# Substitutions in a nanobody modelled against a YolD-like family protein

The target was a YolD-like family protein from Hymenobacteraceae.

Target sequence: MQTYLNTIPIVEKEQIPALHFGKEDVLTDPEARKRRMWDLNRATSLGNVYQGKVEITFQTADGEQRRVDTTVWAVDEKYMTLKAGCSIPVTSIIGIEFF

Starting nanobody, numbered sequentially along the chain: QVQLVETGGGLVQAGGSLRLSCAASGSDLGDYLMGWFRQAPGKEREFVATIFWDDGKTYYADSVKGRFTISRDNGKNMVYLQMHSLKPEDTAIYYCAAIPIGPSGSSPNKGYWGQGTQVTVSS

Predicted structure:
């Protein structure tokens, strides 16, 4: 499988509390929003069963994108909670990559 | 509600191979993370391998990577664990599990489990 190079910067989960998130959902397509929630549920299950990491791509309030490789602890309709208790709003999440 | 039955366990020499099978019945498996766990005498149950039923994505414990392969057959509701290069430390009861995918509170304790099949690896 050919490796895809990604220029979106990776941040450490410890940096996330200092980030600012916008109010609008970064996804406008309702079907994309449903797929995002299913993927977040899958990530949460993987994290709970195996402590497995996924890669989350998200957008900060300034419109810049970032990635984090992390274990997802929980998700509800508003927030995804990472290990160590920091959170990213679901509406700021662009996508989830499963390794 | 899911019922799981493991087969394929047995005695094998170190370096050998074995294939475990798990027959699932009772529900559509698409909402489950399917997996294999094992428990050696005197030790806690440990994760071995898991597969998302819907897209077939797989994950492995470090101790088995490169030696074990989990797979599924959607048409037959089967999950398999192909084991190669077996070592004495792989000796354990192997359990198949179906763990619901969900937003929180997902854990092995909320899953369905088979009765287990014994794998014994001798030197």
């Amino acid at each position: 499988m050919q490796t895809y190079l990604n220029t979106i910067p990776i941040v450490e989960k410890e940096q996330i509390p200092a980030l600012h998130f916008g109010k609008e959902d970064v996804l406008t397509d309702p079907e994309a929003r449903k797929r995002r929630m299913w993927d977040l549920n899958r990530a949460t299950s993987l994290g709970n069963v195996y402590q497995g990491k996924v890669e989350i791509t998200f957008q900060t309030a300034d419109g810049e994108q970032r990635r984090v490789d992390t274990t997802v602890w929980a998700v509800d309709e508003k927030y995804m909670t990472l290990k160590a208790g920091c959170s990213i709003p679901v509406t700021s999440i662009i996508g989830i990559e499963f390794f | 509600q899911v019922q799981l039955v493991e087969t394929g366990g047995g005695l094998v020499q170190a370096g050998g191979s074995l294939r475990l099978s798990c027959a699932a019945s009772g529900s559509d498996l698409g909402d489950y993370l399917m997996g294999w766990f094992r428990q050696a005498p005197g030790k806690e149950r440990e994760f071995v391998a898991t597969i998302f039923w819907d897209d077939g994505k797989t994950y492995y414990a470090d101790s088995v990577k490169g030696r074990f392969t989990i797979s599924r057959d959607n048409g037959k509701n089967m999950v398999y664990l192909q084991m190669h290069s077996l070592k004495p430390e792989d000796t354990a009861i192997y359990y198949c599990a179906a763990i619901p995918i969900g937003p929180s509170g997902s854990s092995p304790n909320k899953g369905y489990w088979g009765q287990g099949t014994q794998v014994t690896v001798s030197s």

All structures and binding effects described here were predicted by computation, not measured.

## CDR3 and the aromatic residue at position 52

The first round made S106→T in the binder's CDR3, where the serine lay against target S45. With this substitution, the binder was predicted to bind about as strongly as the starting design. The threonine only grazed target N48, so its extra methyl group apparently added nothing useful. Serine was retained.

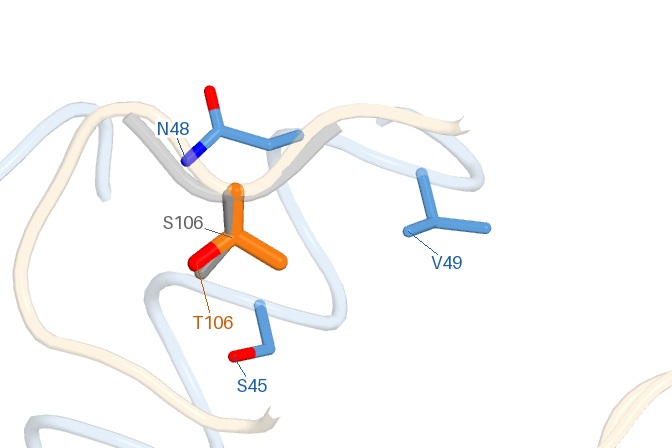
S106→T beside target S45, N48 and V49, with the old side chain gray, the new one orange and target residues blue. In every panel, a dashed line is a polar contact in that particular model; the text goes by what most predictions agree on, which may be fewer bonds.

G102→N altered a CDR3 glycine whose backbone formed a hydrogen bond with target S45. For this variant, the predicted strength of binding persisted. The asparagine brushed target N41 and lacked that bond, while binder F52 gained contact with target L46. The bond seemed dispensable, but with no net gain, glycine stayed.

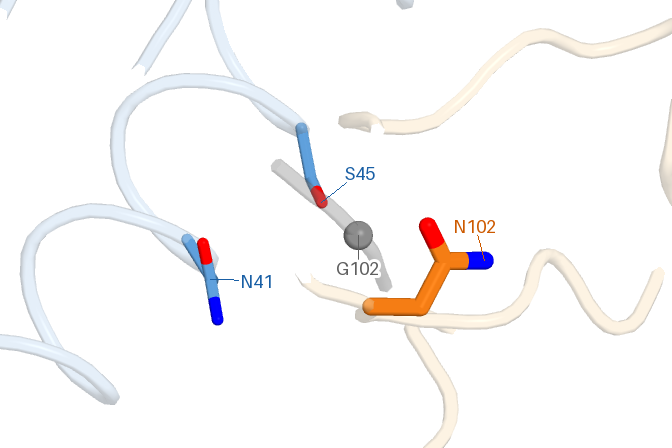
G102→N with target N41 and S45.

F52→N replaced a CDR2 ring that rested against target R42 and F98. The variant was expected to bind far less strongly and was discarded. No reliable arrangement of the complex emerged. A small polar amide probably could not replace the broad surface that phenylalanine offered to an arginine and another aromatic ring.

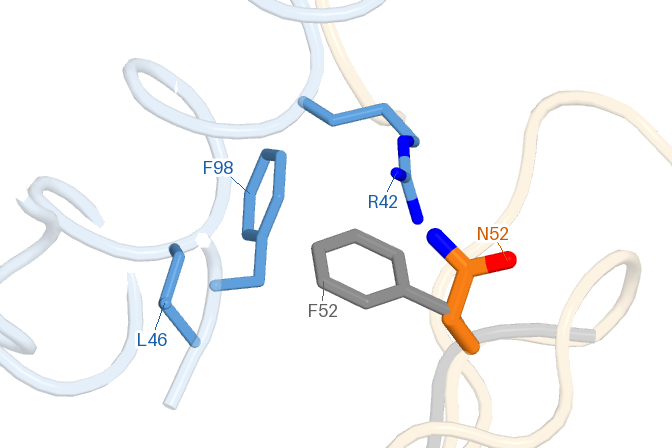
F52→N, laid onto the earlier design's pose, with target R42, L46 and F98.

P103→D changed a CDR3 proline that contacted target V75. Relative to the starting design, it was predicted to be neutral for binding. The aspartate found no consistent partner, and binder G102 lost its backbone bond to target S45, suggesting that neither contact mattered much. The substitution was not kept.

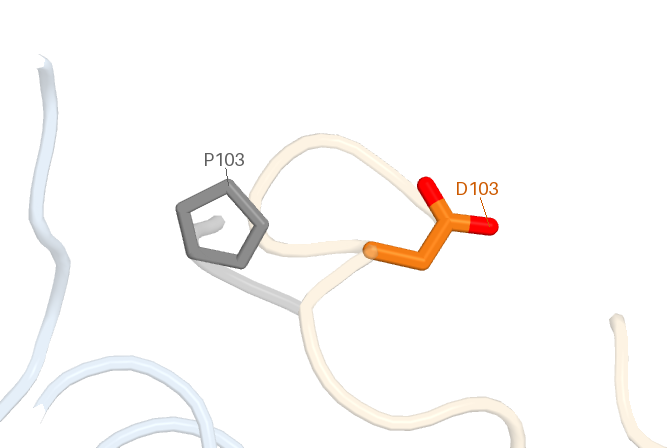
P103→D, with the old binder laid onto the new pose and no target residue close enough to draw.

## CDR2 positions 54 and 59, alone and with CDR3

D54→E lengthened an acidic CDR2 side chain that formed a hydrogen bond with target W38 and a salt bridge with target R42. With this substitution, the binder was predicted to bind more strongly, and it became the best design so far. The glutamate kept the bond to W38 and formed a salt bridge with target R35. Its additional methylene probably gave the carboxylate better reach along this arginine-bearing helix.

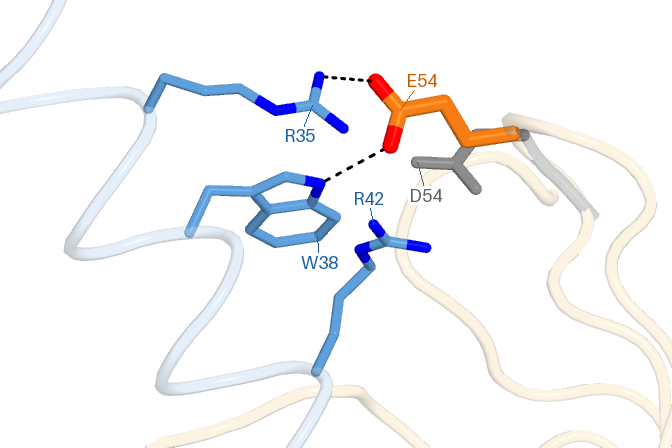
D54→E with target R35, W38 and R42.

Y59→F removed the hydroxyl from a CDR2 tyrosine that lay against target L46 and Y50 and formed a hydrogen bond with the backbone of target F99. For this variant, the computed strength of binding grew, and F59 was carried forward with E54. The ring kept L46 and Y50 and also met target F98. Binder L33 gained contact with L46, while binder Y60 lost a backbone hydrogen bond to Y50. A better fit among nonpolar groups apparently outweighed the lost polar bonds.

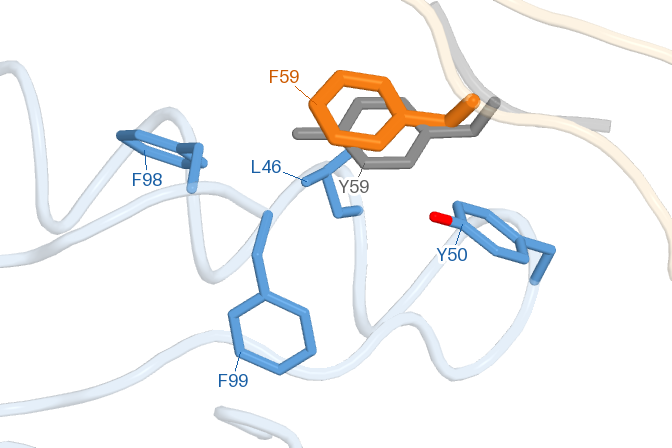
Y59→F with target L46, Y50, F98 and F99.

The next round combined E54→V with F59→Y. The glutamate had engaged target R35 and W38, and the phenylalanine target L46, Y50 and F98. The variant was expected to bind far less strongly than the best design so far and was dropped. It could not be placed on the target with confidence. Because the starting design had accommodated Y59, the valine, which can form neither salt bridges nor side-chain hydrogen bonds, was the likelier main cause.

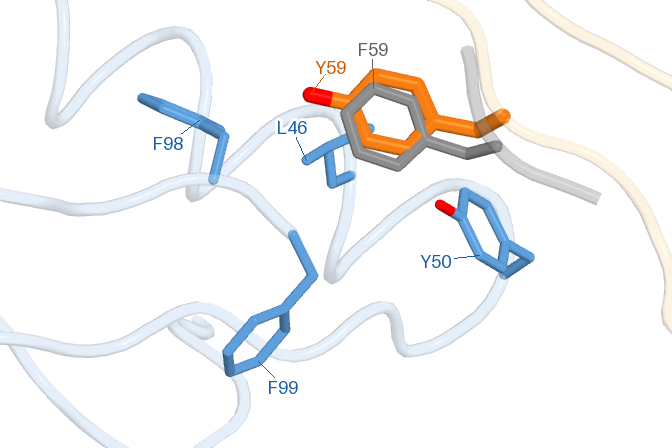
F59→Y with target L46, Y50, F98 and F99.

F59→E was then paired with S106→L. Binder F59 had contacted target L46, Y50 and F98, while binder S106 lay against target S45 and formed a hydrogen bond with it. The pair was predicted to be highly detrimental to binding and was not adopted. The modelled placement was again unreliable. A carboxylate among nonpolar groups was a plausible cause, but the bulkier leucine could also have contributed.

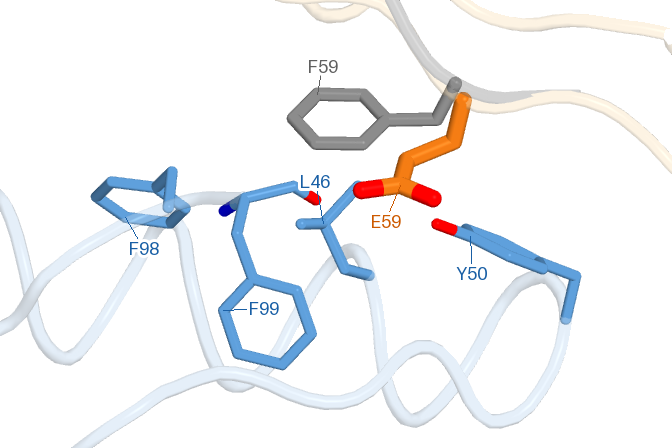
F59→E, laid onto the earlier design's pose, with target L46, Y50, F98 and F99.

Another round joined E54→V to P103→D, replacing the glutamate that engaged target R35 and W38 and a proline that only skimmed target N41 and V75. With both substitutions, the binder was predicted to bind far less strongly, and neither was kept. V54 made only faint contact with W38, as did D103 with N41, and binder F59 lost target Y50. Since P103→D alone had been neutral in the starting design, the evidence again pointed to the missing carboxylate at position 54.

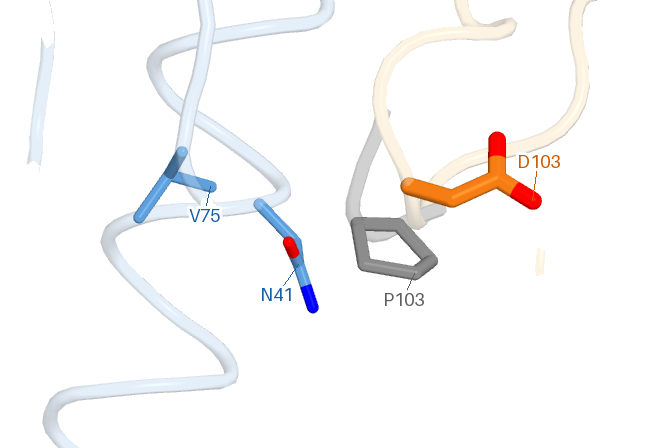
P103→D with target N41 and V75.

## CDR2 and the neighbouring CDR1

T50→L and K57→I were introduced together in CDR2. The threonine had only lightly touched target L46 and Y50, and the lysine had lain against target F98. For this variant, the predicted strength of binding grew, making it the best design so far, with L50, E54, I57 and F59. The leucine settled against target V49 and Y50, and the isoleucine maintained contact with F98. Binder D31 gained target W38, whereas binder L33 lost target V49 and binder S106 no longer lay against target S45. Both new side chains plausibly suited their nonpolar neighbours, but their contributions could not be separated.

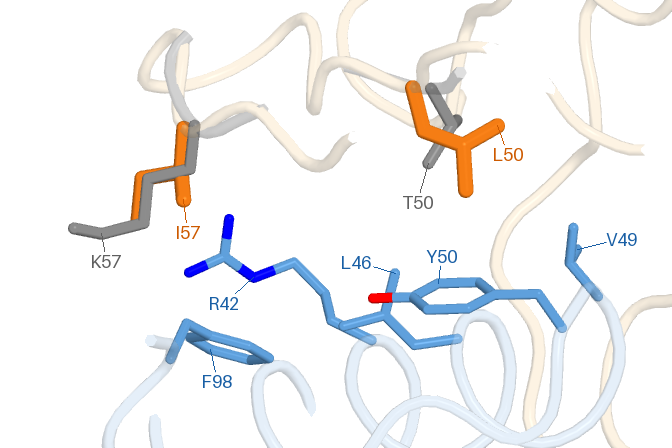
T50→L and K57→I with target R42, L46, V49, Y50 and F98.

D31→W enlarged a CDR1 residue that contacted target W38. The variant was expected to bind about as strongly as the best design so far, so aspartate remained. The tryptophan also lay against W38, and binder S106 regained target S45. The similar result with such different side chains suggested a tolerant position.

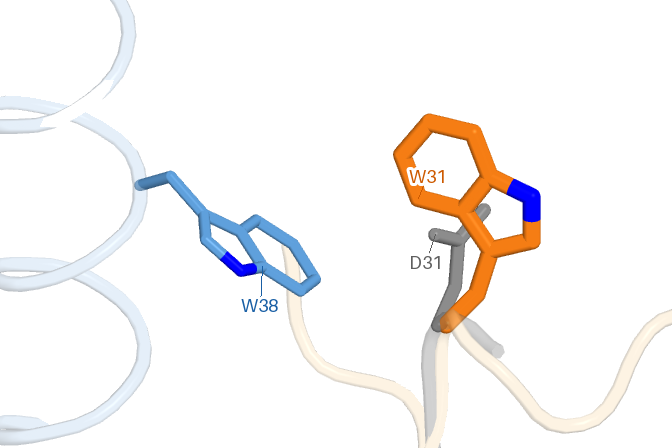
D31→W with target W38.

F59→I replaced the binder ring that now rested on target L46 and F98. It was predicted to be detrimental to binding and was set aside. The isoleucine contacted L46 and target Y50 but not F98. Binder L33 lost target S45, binder L50 lost target V49, and binder E54 lost its hydrogen bond to target W38. Nonpolar character alone seemed insufficient here, perhaps because a flat ring spanned the site better than a branched chain.

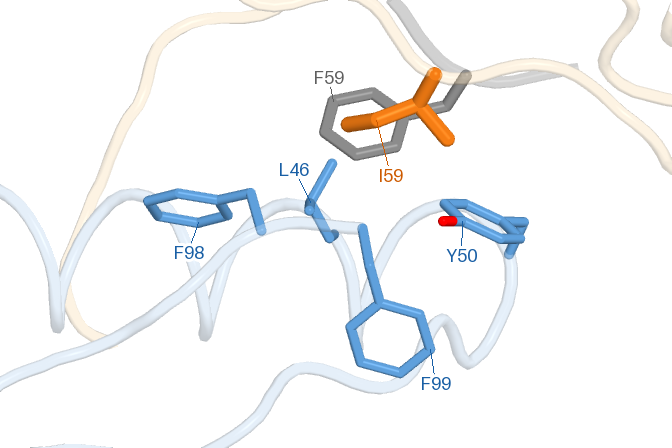
F59→I with target L46, Y50, F98 and F99.

D55→E extended a CDR2 aspartate that formed a salt bridge with target R42. With this substitution, the binder was predicted to bind less strongly, and aspartate was retained. E55 bridged to both target R35 and R42, and binder G102 regained its backbone bond to target S45. However, binder E54 lost its bond to target W38 and its bridge to R42, a contact present in the best design so far. Binder D31 also lost W38. The longer acid may have competed with its neighbour for the same arginines.

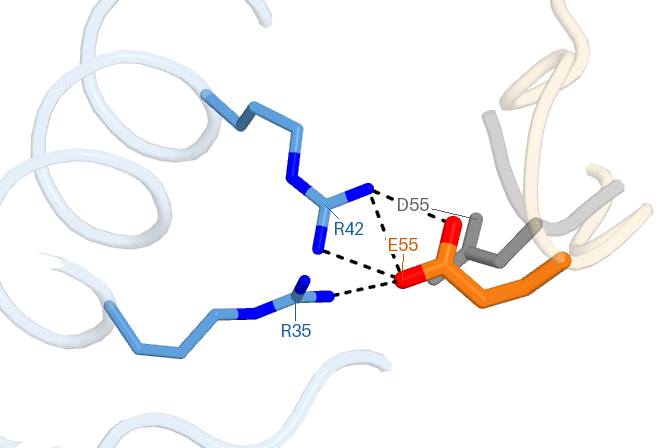
D55→E with target R35 and R42.

I57→D placed an acid where the binder's isoleucine had contacted target F98. For this variant, the computed strength of binding shrank, and isoleucine stayed. The aspartate made no lasting contact, and binder E54 lost its salt bridges to target R35 and R42. Aspartate probably offered too little nonpolar surface to F98, and its charge may have disturbed the nearby acids.

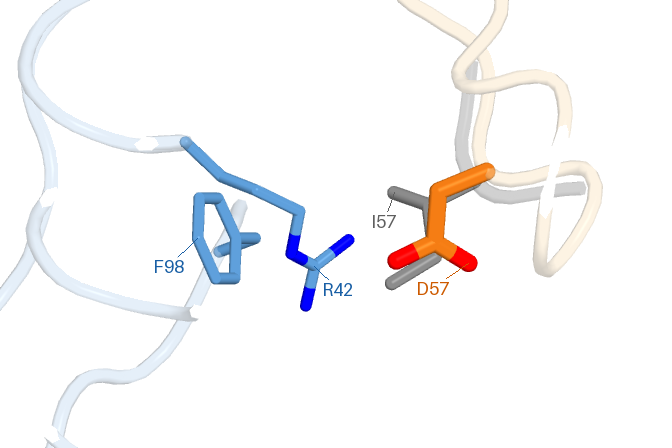
I57→D with target R42 and F98.

F52→G removed the binder side chain that lay against target R42, L46 and F98. The variant was expected to bind far less strongly and was discarded. Glycine had no stable contact with the target. Binder L33 and F59 picked up R42, and binder G102 bonded to target S45, but binder L33, L50 and E54 lost target S45, V49 and R35, respectively. Together with the asparagine result, this suggested that the ring was an anchor for which its neighbours could not compensate.

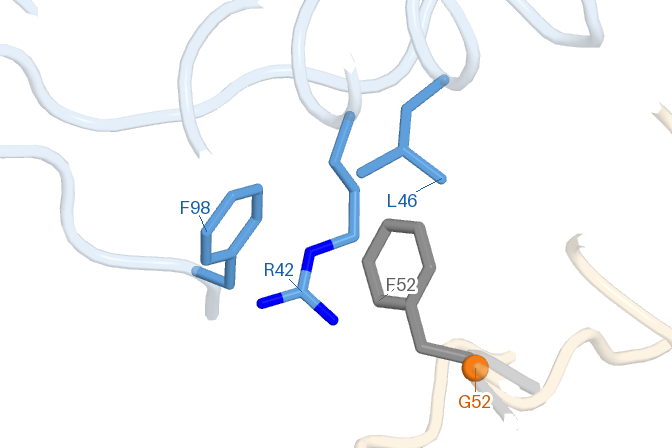
F52→G with target R42, L46 and F98.

## CDR3 position 103 and CDR2 position 57

P103→Y put an aromatic side chain in place of the CDR3 proline that skimmed target N41 and V75. It was predicted to be neutral for binding relative to the best design so far and was not kept. The tyrosine only grazed target N48, and binder P108 lost contact with target V49. The ring apparently found no surface to settle against.

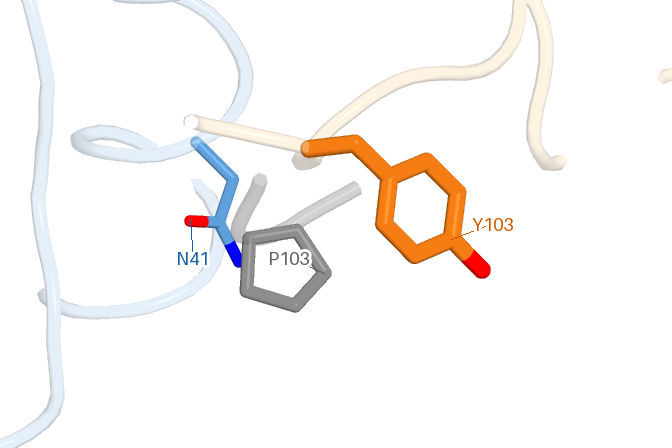
P103→Y with target N41.

I57→L changed the branching of the binder side chain touching target F98. With this substitution, the binder was predicted to bind about as strongly, so isoleucine was retained. Leucine preserved the F98 contact, suggesting that nonpolar surface mattered more here than exact shape.

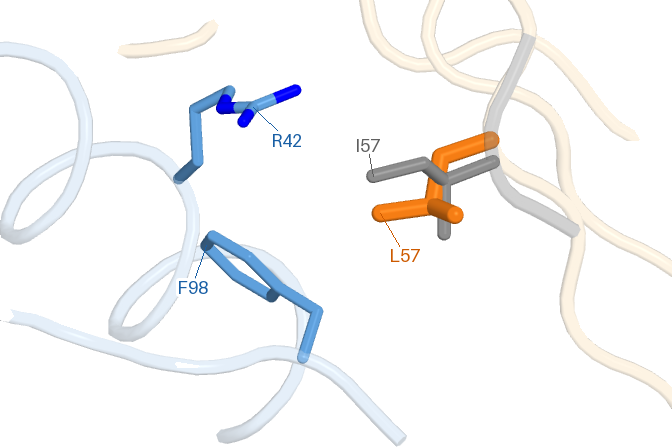
I57→L with target R42 and F98.

P103→F again replaced the binder proline that lay lightly against target N41 and V75. For this variant, the predicted strength of binding persisted, and proline stayed. The phenylalanine had no consistent partner, and binder P108 again lost target V49. Like the aspartate and tyrosine results, this implied that position 103 contributed little.

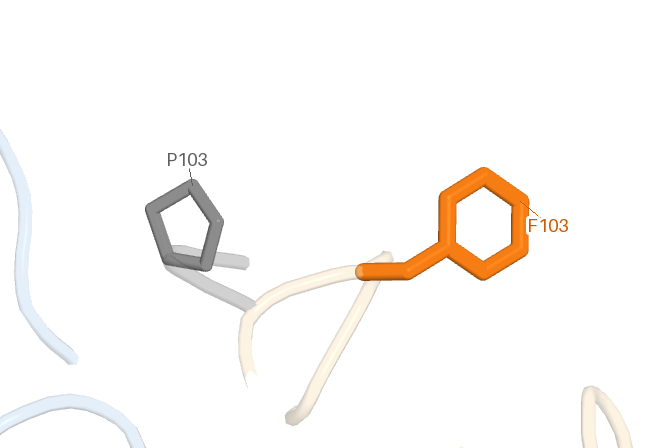
P103→F, with the old binder laid onto the new pose and no target residue close enough to draw.

## The interface as a whole

The best design overall carried T50→L, D54→E, K57→I and Y59→F. It was predicted to bind far more strongly than the starting nanobody, and its interface was modelled with confidence.

Final sequence: QVQLVETGGGLVQAGGSLRLSCAASGSDLGDYLMGWFRQAPGKEREFVALIFWEDGITFYADSVKGRFTISRDNGKNMVYLQMHSLKPEDTAIYYCAAIPIGPSGSSPNKGYWGQGTQVTVSS

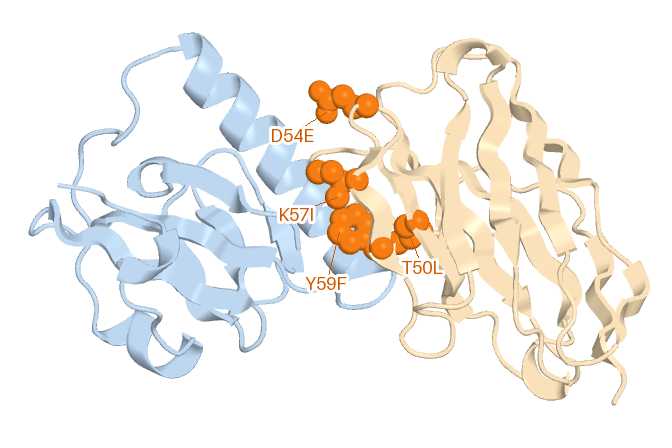
The final complex, with the target pale blue, the binder pale orange and side chains that differ from the start shown as orange spheres.

The predictions favored a binder whose CDR2 matched two kinds of target surface. Against the nonpolar patch of target L46, V49, Y50 and F98, they favored phenylalanine at binder positions 52 and 59, together with leucine at 50 and isoleucine or leucine at 57. Against target R35, W38 and R42, they favored glutamate at binder position 54 beside the shorter aspartate at 55. Binder L33, F37, F47, I101 and P108 also made contacts but were not varied.

The predictions argued against removing the ring at binder position 52 or 59, losing the acid at 54, lengthening the acid at 55, or placing an acid at 57. The single substitutions tried at binder positions 31, 102, 103 and 106 brought no predicted gain.